Client: The target is the ethyl tert-butyl ether degradation protein EthD: MITRYALFEGKVKDGHTEAFRKAVIERILPKWKQFPHATDVRISFAESRDEGAPELSMILAINYPDLEAVEEALASPVRAEARAATEAVLAEFFEGRIHHHVMSASEFKL

The starting nanobody is: QVQLVESGGGLVQPGGSLRLSCAASGFTFSDHSMTWVRQAPGKGPEWIATITSKGNPYYDDSTKGRFTISRDNAKNTLYLQMTSLKPEDTALYYCAKLHLLPDDYATGDSKYRGPGTQVTVSS

The two are predicted to dock like this:
């Protein structure tokens, strides 16, 4: 299983946390759900971090069966659509940058 | 060290056809998705098509059915076959190496795209 992470390093503008989270769910998530071959989408919003840790306001995780699935997802029209929706919301609410990591993953139910 | 050089543009009448080529060097071509993008004067970049390393093509709806993306991994060459050309297809066409990281998406970045080839559709 492959997880592609988007790490949103930076800050939500003061007083806008709830509006930002709502905009992500209502305006961006519908596009993130459309990536071909994606099996799961997880959005994590910051609650706290260790002293000295990078400030990550949000983490997006999208799961795929393998690297070929990721390649096909990113070759699709959905990539541009999701990028446009993300940029629009970030321009309104967020100051920072996005880092991407493609990682091998295993999942275990408790 | 990535180099991409487009060719095959020119002046063509409406309804005509052109085949664009993109010669690639400086990376393992067969391991990467490749993309065609166009930009008309006074407009933003427009994604046309992408072909995966496995040869699976994806198209924007506006050119689907008229344009065909293909690749020849033995020649390190990407192609765009254009048919039924219209005046609104007039643009600078350039190829790009697609990356799994969005920051390397070459819709405006010179590092992972070629200089482009001009296509002009006019009577």
């Amino acid at each position: 299983m492959i997880t592609r992470y988007a790490l949103f390093e930076g800050k939500v503008k003061d007083g806008h946390t709830e509006a930002f989270r709502k905009a992500v769910i209502e305006r961006i998530l519908p596009k993130w759900k459309q990536f071909p071959h994606a099996t799961d989408v997880r959005i994590s919003f910051a609650e706290s971090r260790d002293e000295g840790a990078p400030e990550l306001s949000m983490i997006l995780a999208i799961n795929y069966p393998d690297l070929e699935a990721v390649e096909e997802a990113l070759a699709s029209p959905v990539r541009a659509e999701a990028r446009a929706a993300t940029e629009a919301v970030l321009a309104e609410f967020f100051e920072g940058r996005i880092h991407h990591h493609v990682m091998s993953a295993s999942e275990f139910k408790l | 060290q990535v180099q991409l050089v487009e060719s095959g543009g020119g002046l063509v009448q409406p309804g005509g056809s052109l085949r664009l080529s993109c010669a690639a060097s400086g990376f393992t071509f067969s391991d990467h998705s490749m993309t065609w993008v166009r930009q008309a004067p006074g407009k933003g970049p427009e994604w046309i098509a992408t072909i995966t390393s496995k040869g699976n093509p994806y198209y924007d709806d506006s050119t689907k059915g008229r344009f065909t993306i293909s690749r020849d991994n033995a020649k390190n060459t990407l192609y765009l076959q254009m048919t039924s050309l219209k005046p609104e297809d007039t643009a600078l066409y350039y190829c790009a190496k697609l990356h799994l990281l969005p920051d390397d998406y070459a819709t405006g970045d010179s590092k992972y795209r070629g200089p482009g080839t001009q296509v002009t559709v006019s009577s």

Consultant: None of these binders has been made or tested; all structures and binding effects are predictions.

Client: Numbering sequentially along each chain, does N56Y/L101D outperform the starting nanobody?

Consultant: No, it is predicted to underperform badly. In the starting binder, Asn56 in CDR2 hydrogen-bonds to target Glu72, and Leu101 in CDR3 rests against target His100. The variant has no reliable modelled placement. A bulky ring may disrupt the first contact, or a charge the second, but this trial cannot separate them. The start remains the working design.

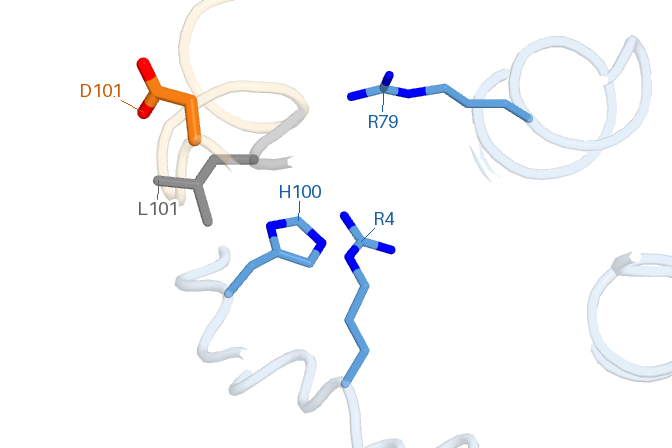
L101D, with the old side chain gray, the new one orange, and target Arg4, Arg79 and His100 blue. In every panel, a dashed line is a polar contact in that particular model; a bond that most other predictions lack is treated as absent in the text.

Client: Does S53N/L98I favour or disfavour binding?

Consultant: It strongly disfavours predicted binding. The binder's Ser53 in CDR2 hydrogen-bonds to target Glu71 through both backbone and side chain, while Leu98 in CDR3 lies against target Leu74 and Ala75. Both substitutions keep similar chemistry but alter shape, which may matter here, though no trustworthy complex emerges to show how.

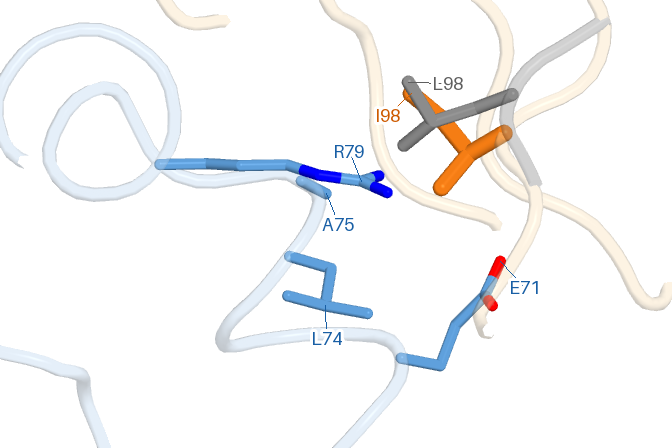
L98I beside target Glu71, Leu74, Ala75 and Arg79.

Client: Would ordering P102G give me a better binder than I have now?

Consultant: Yes, a better binder is predicted. Pro102 in CDR3 only grazes target Arg79 and His100, whereas glycine forms a backbone hydrogen bond to that arginine. Binder Leu100 also reaches target Val70. Removing the proline ring frees the backbone and restores its amide hydrogen, which probably helps the loop settle. P102G enters the working design.

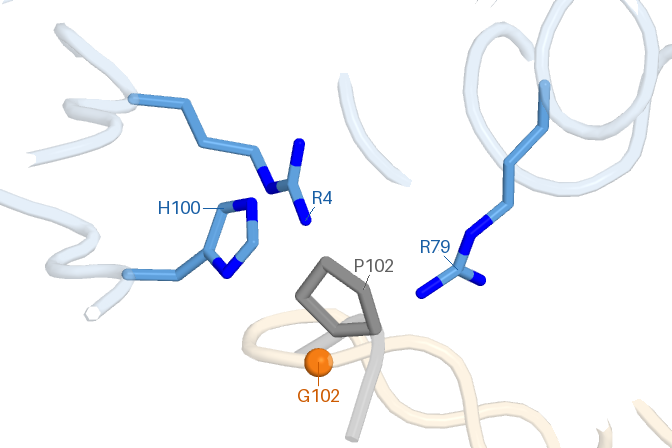
P102G near target Arg4, Arg79 and His100.

Client: Does S53L/L101V outperform the new working design?

Consultant: No, they are predicted to perform alike, so neither substitution stays. Binder position 53 trades its hydrogen bonds to target Glu71 for packing against target Glu68 and Glu72. The shorter Val101 still touches target His100, but loses the backbone bond to it and the contacts with target His101 and Val102. New hydrogen bonds, including binder His32 to target Glu71, may compensate.

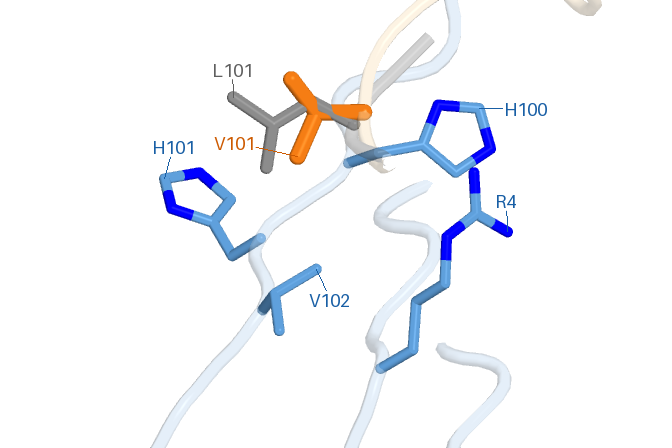
L101V with target Arg4, His100, His101 and Val102.

Client: Is S33Y favourable or unfavourable for binding?

Consultant: Neither, by prediction, and it is set aside. Ser33 in CDR1 hydrogen-bonds to target Glu71. Tyrosine instead spreads across target Glu71, Glu72 and Ala75, bonding to Glu72. Meanwhile binder Ser53 loses both bonds to target Glu71, so gains and losses appear to cancel.

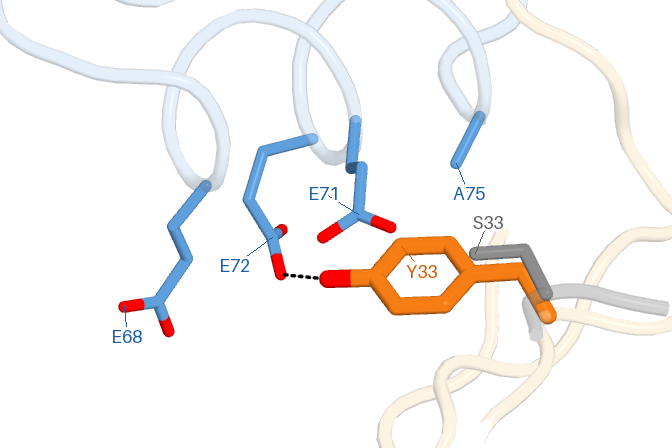
S33Y beside target Glu68, Glu71, Glu72 and Ala75.

Client: Would Y58M/L100I give me a better binder?

Consultant: No, a far worse one is expected, with no dependable docking arrangement. Tyr58 in CDR2 hydrogen-bonds to target Glu72 and covers target Ala75, Ser76 and Pro77. Binder Leu100 contacts target Val70 and Leu74, its backbone bonding to target Arg4. Methionine lacks the ring and hydroxyl, and isoleucine branches nearer the backbone; either could be responsible.

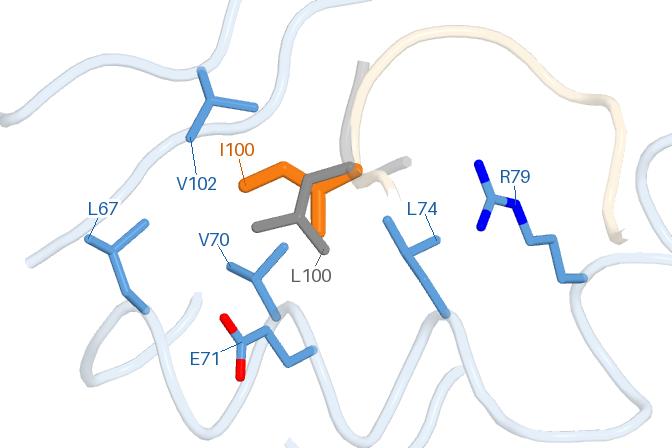
L100I among target Leu67, Val70, Leu74 and Val102.

Client: Does Y58L/A106R outperform the working design?

Consultant: No, it underperforms in the predictions. Binder Leu58 retains only packing against target Glu72, giving up tyrosine's hydrogen bond and broad coverage. In CDR3, Arg106 reaches target Pro77, where alanine had no lasting contact, but framework Trp47 loses that proline. The missing aromatic surface is a plausible cause, although the arginine may contribute.

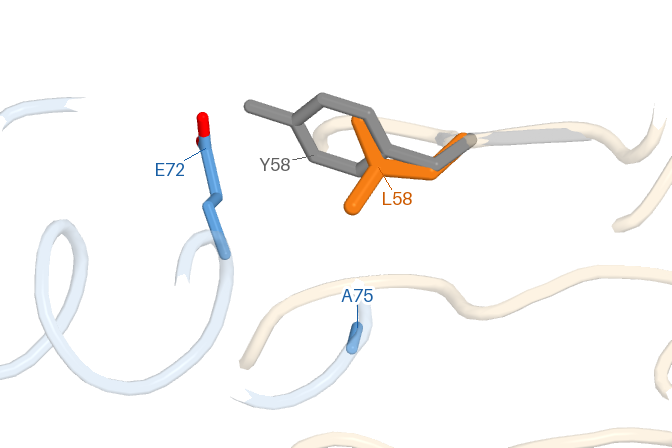
Y58L near target Glu72 and Ala75, with the old binder overlaid on the new pose.

Client: Does L100Y favour or disfavour binding?

Consultant: It is predicted to do neither, so leucine stays. Tyrosine preserves the backbone bond to target Arg4 and the packing against target Val70 and Leu74, and extends to target Val102. This hydrophobic patch seems to have room for a ring, but other contacts disappear, including the salt bridge from binder Lys54 to target Glu68.

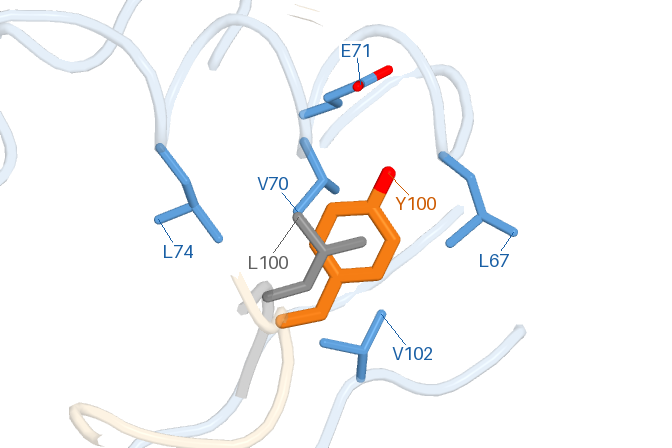
L100Y among target Leu67, Val70, Leu74 and Val102.

Client: Would ordering H99Y/L100Q get me a better binder?

Consultant: No, an equivalent one is expected, and the working design stands. Both CDR3 positions keep their backbone hydrogen bonds, 99 to target Arg79 and 100 to target Arg4. Glutamine still meets target Leu74 but no longer Val70. Bonds made by the main chain can survive a change of side chain, which may explain the tolerance.

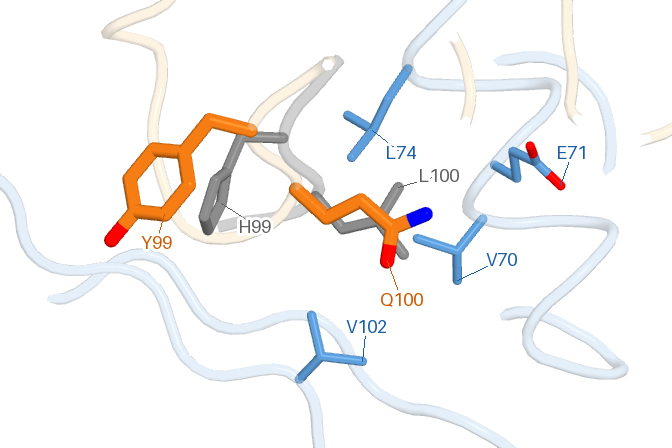
H99Y/L100Q with target Val70, Glu71, Leu74 and Val102.

Client: Does Y58L/L100W outperform the working design?

Consultant: No, it is predicted to fall far behind, and its position on the target is uncertain. Leucine again removes the binder ring that spans target Glu72, Ala75, Ser76 and Pro77. Tryptophan may also overfill the space beside target Val70 and Leu74, even though tyrosine fits, but its effect is not isolated.

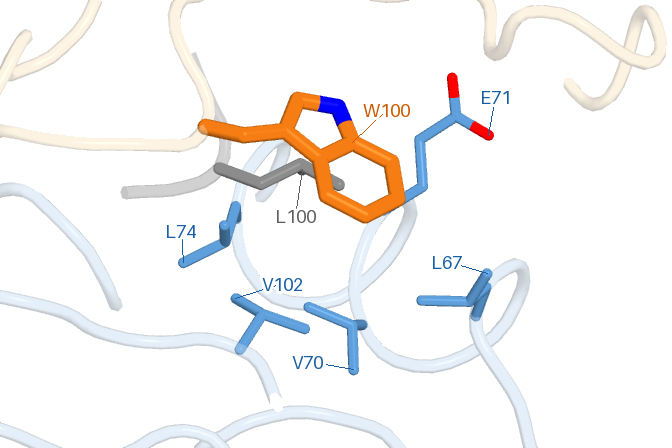
L100W among target Leu67, Val70, Leu74 and Val102.

Client: Does Y105A help or hinder binding?

Consultant: Neither, as modelled, and it is not adopted. In the working design, Tyr105 in CDR3 merely brushes target Ala80, and alanine similarly skims target Arg79. Binder Ser53 loses its backbone bond to target Glu71 without evident cost. The ring seems to contribute little here.

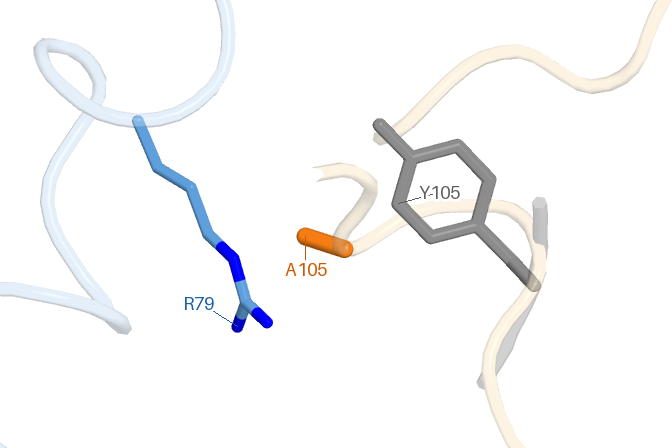
Y105A near target Arg79, with the old binder overlaid on the new pose.

Client: Would L101A/D103Y give me a better binder?

Consultant: Yes, a better one is predicted. Asp103 in CDR3 hardly reaches target Arg79 and Arg83, whereas tyrosine lies against target Arg83, Ile98 and His100 and hydrogen-bonds to target Glu87. Binder Asp104 gains a salt bridge to target Arg83. Of leucine's contacts, binder Ala101 keeps only the packing against target His100. The ring may help, or the smaller alanine may let the loop reposition. Both join the working design.

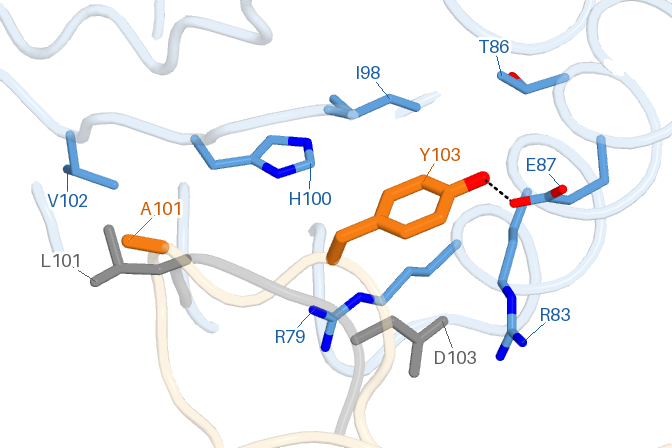
L101A/D103Y with target Arg83, Glu87, Ile98 and His100.

Client: Does D31G/T52A outperform that design?

Consultant: No, it is expected to underperform. Asp31 in CDR1 has no persistent contact, and glycine only grazes target Glu71. Thr52 in CDR2 lightly touches target Glu71, Glu72 and Ala75, which alanine does not. Binder Asn56 and Tyr58 both lose their hydrogen bonds to target Glu72, suggesting that one or both replaced residues help position their neighbours.

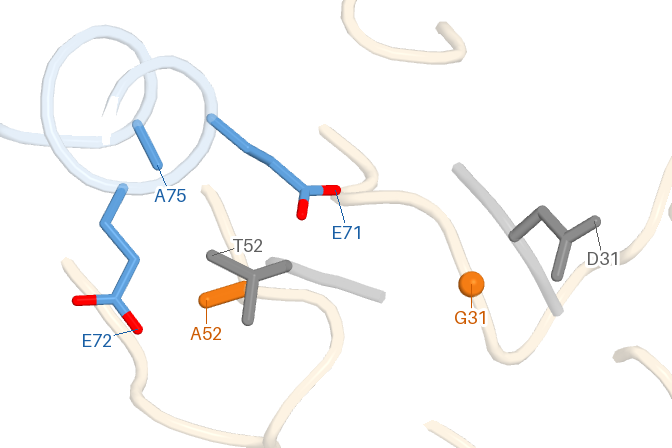
D31G/T52A near target Glu71, Glu72 and Ala75.

Client: Does N56L/Y103F favour or disfavour binding?

Consultant: It disfavours binding in the predictions. Binder Leu56 touches target Glu72 but cannot form asparagine's hydrogen bond, and binder Tyr58 loses that glutamate too. Phe103 stays against target Arg83 and His100 while losing target Ile98 and the bond to Glu87. Both substitutions remove polar partners for target glutamates, so the cost could lie at either site.

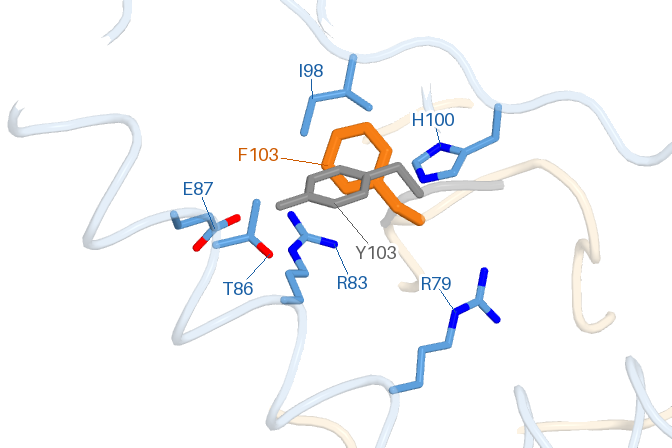
Y103F beside target Arg83, Glu87, Ile98 and His100.

Client: Would ordering S33V give me a better binder?

Consultant: No, a worse one is predicted. Binder Ser33 now bonds to target Glu71 through both backbone and hydroxyl, and valine keeps only packing. Size alone is an unlikely explanation, since tyrosine is tolerated in an earlier trial. More probably, valine forfeits hydrogen bonds without supplying a replacement as tyrosine does.

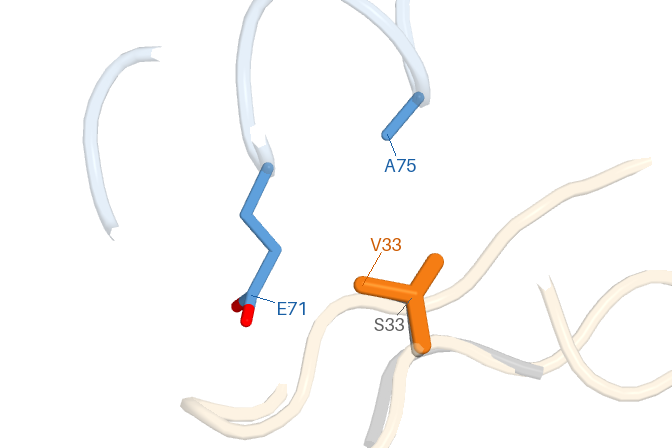
S33V beside target Glu71 and Ala75.

Client: Does S33K/G102A outperform the working design?

Consultant: No, its predicted binding is much poorer, with no credible complex to inspect. Lysine might seem suited to target Glu71, but could be too long to reproduce serine's close bonds. Binder Gly102 now makes backbone bonds to target Arg4 and Arg79, and even a methyl group might disturb that geometry. Neither explanation is tested alone.

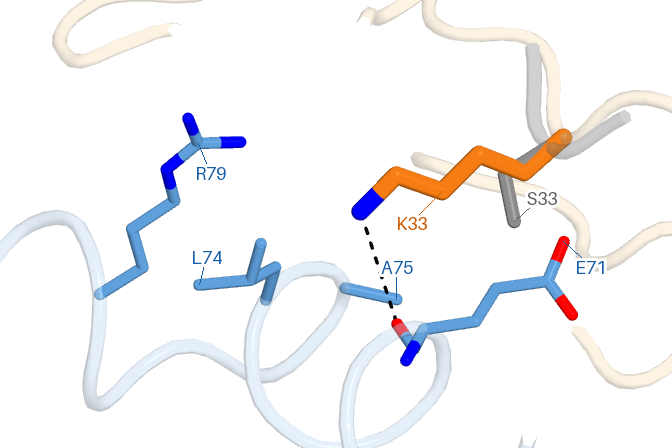
S33K with target Glu71, Leu74, Ala75 and Arg79.

Client: Is S33G/H99D favourable or unfavourable for binding?

Consultant: It is predicted to be favourable, and both substitutions are carried forward. Binder Gly33 keeps the backbone bond to target Glu71 without the hydroxyl. Asp99, like histidine, only skims target Leu74 and Arg79. Binder Asn56 gains packing against target Glu72, while Ala101 loses target His100. These contacts do not explain the gain; backbone freedom or a negative charge near the arginine might.

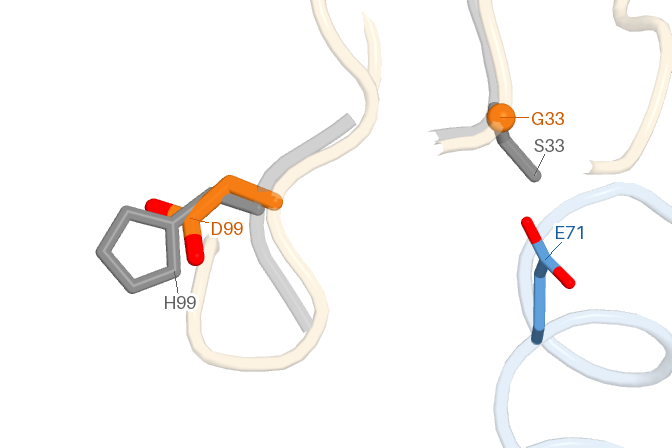
S33G/H99D with target Glu71.

Client: Would Y103D give me a better binder than I have now?

Consultant: No, an equivalent one is expected, so tyrosine stays. Restoring aspartate removes the hydrogen bond to target Glu87 and leaves only glancing contacts with target Arg79, Arg83, Ile98 and His100. Attraction to the arginines may compensate. The ring looks dispensable in this background, which cautions against crediting it alone for the L101A/D103Y gain.

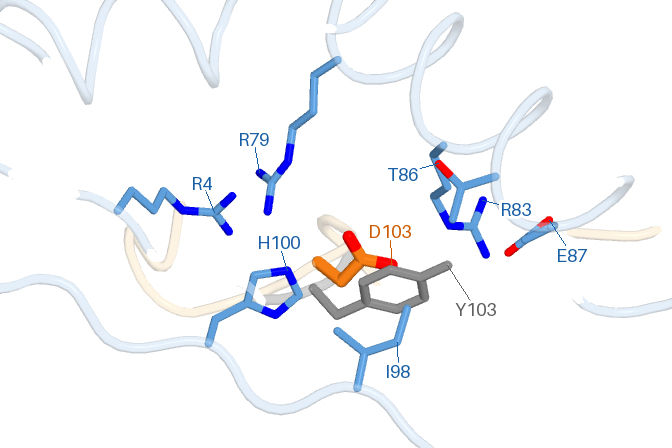
Y103D near target Arg79, Arg83, Glu87, Ile98 and His100.

Client: Which design ranks highest overall?

Consultant: The one carrying S33G/H99D/L101A/P102G/D103Y. It is predicted to bind far better than the start, with moderate confidence in the modelled interface. Its sequence is: QVQLVESGGGLVQPGGSLRLSCAASGFTFSDHGMTWVRQAPGKGPEWIATITSKGNPYYDDSTKGRFTISRDNAKNTLYLQMTSLKPEDTALYYCAKLDLAGYDYATGDSKYRGPGTQVTVSS

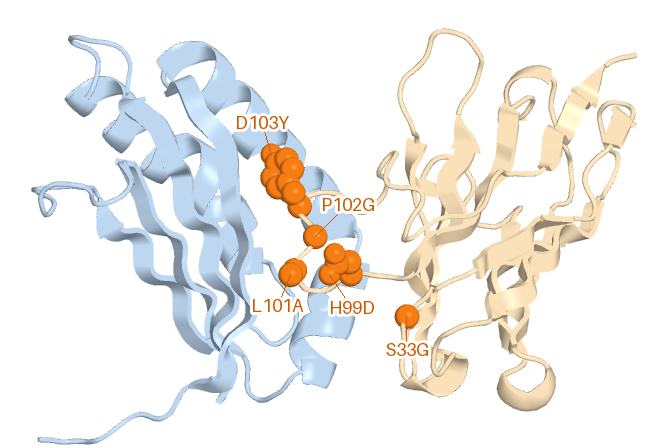
The whole final complex, with the target pale blue, the binder pale orange and side chains that differ from the start as orange spheres.

Client: What does this target want from a binder?

Consultant: The predictions favour hydrogen-bond partners for the target's helical Glu71 and Glu72. On the binder, that means glycine or serine at 33, serine at 53, asparagine at 56 and tyrosine at 58, whose ring also covers target Ala75 through Pro77.

In CDR3, they favour leucine or tyrosine at 100 against target Val70 and Leu74, and glycine at 102, whose backbone meets target Arg4 and Arg79. That glycine is the only gain traced to a single substitution. Asp99 and Ala101 are supported only as members of pairs, while 103 accepts tyrosine or aspartate and 105 appears permissive.

They argue against valine at 33, proline at 102 and, from paired substitutions only, replacing Asn56 or Tyr58. Extra contacts alone are a poor guide, because a larger side chain can gain them while its neighbours lose theirs.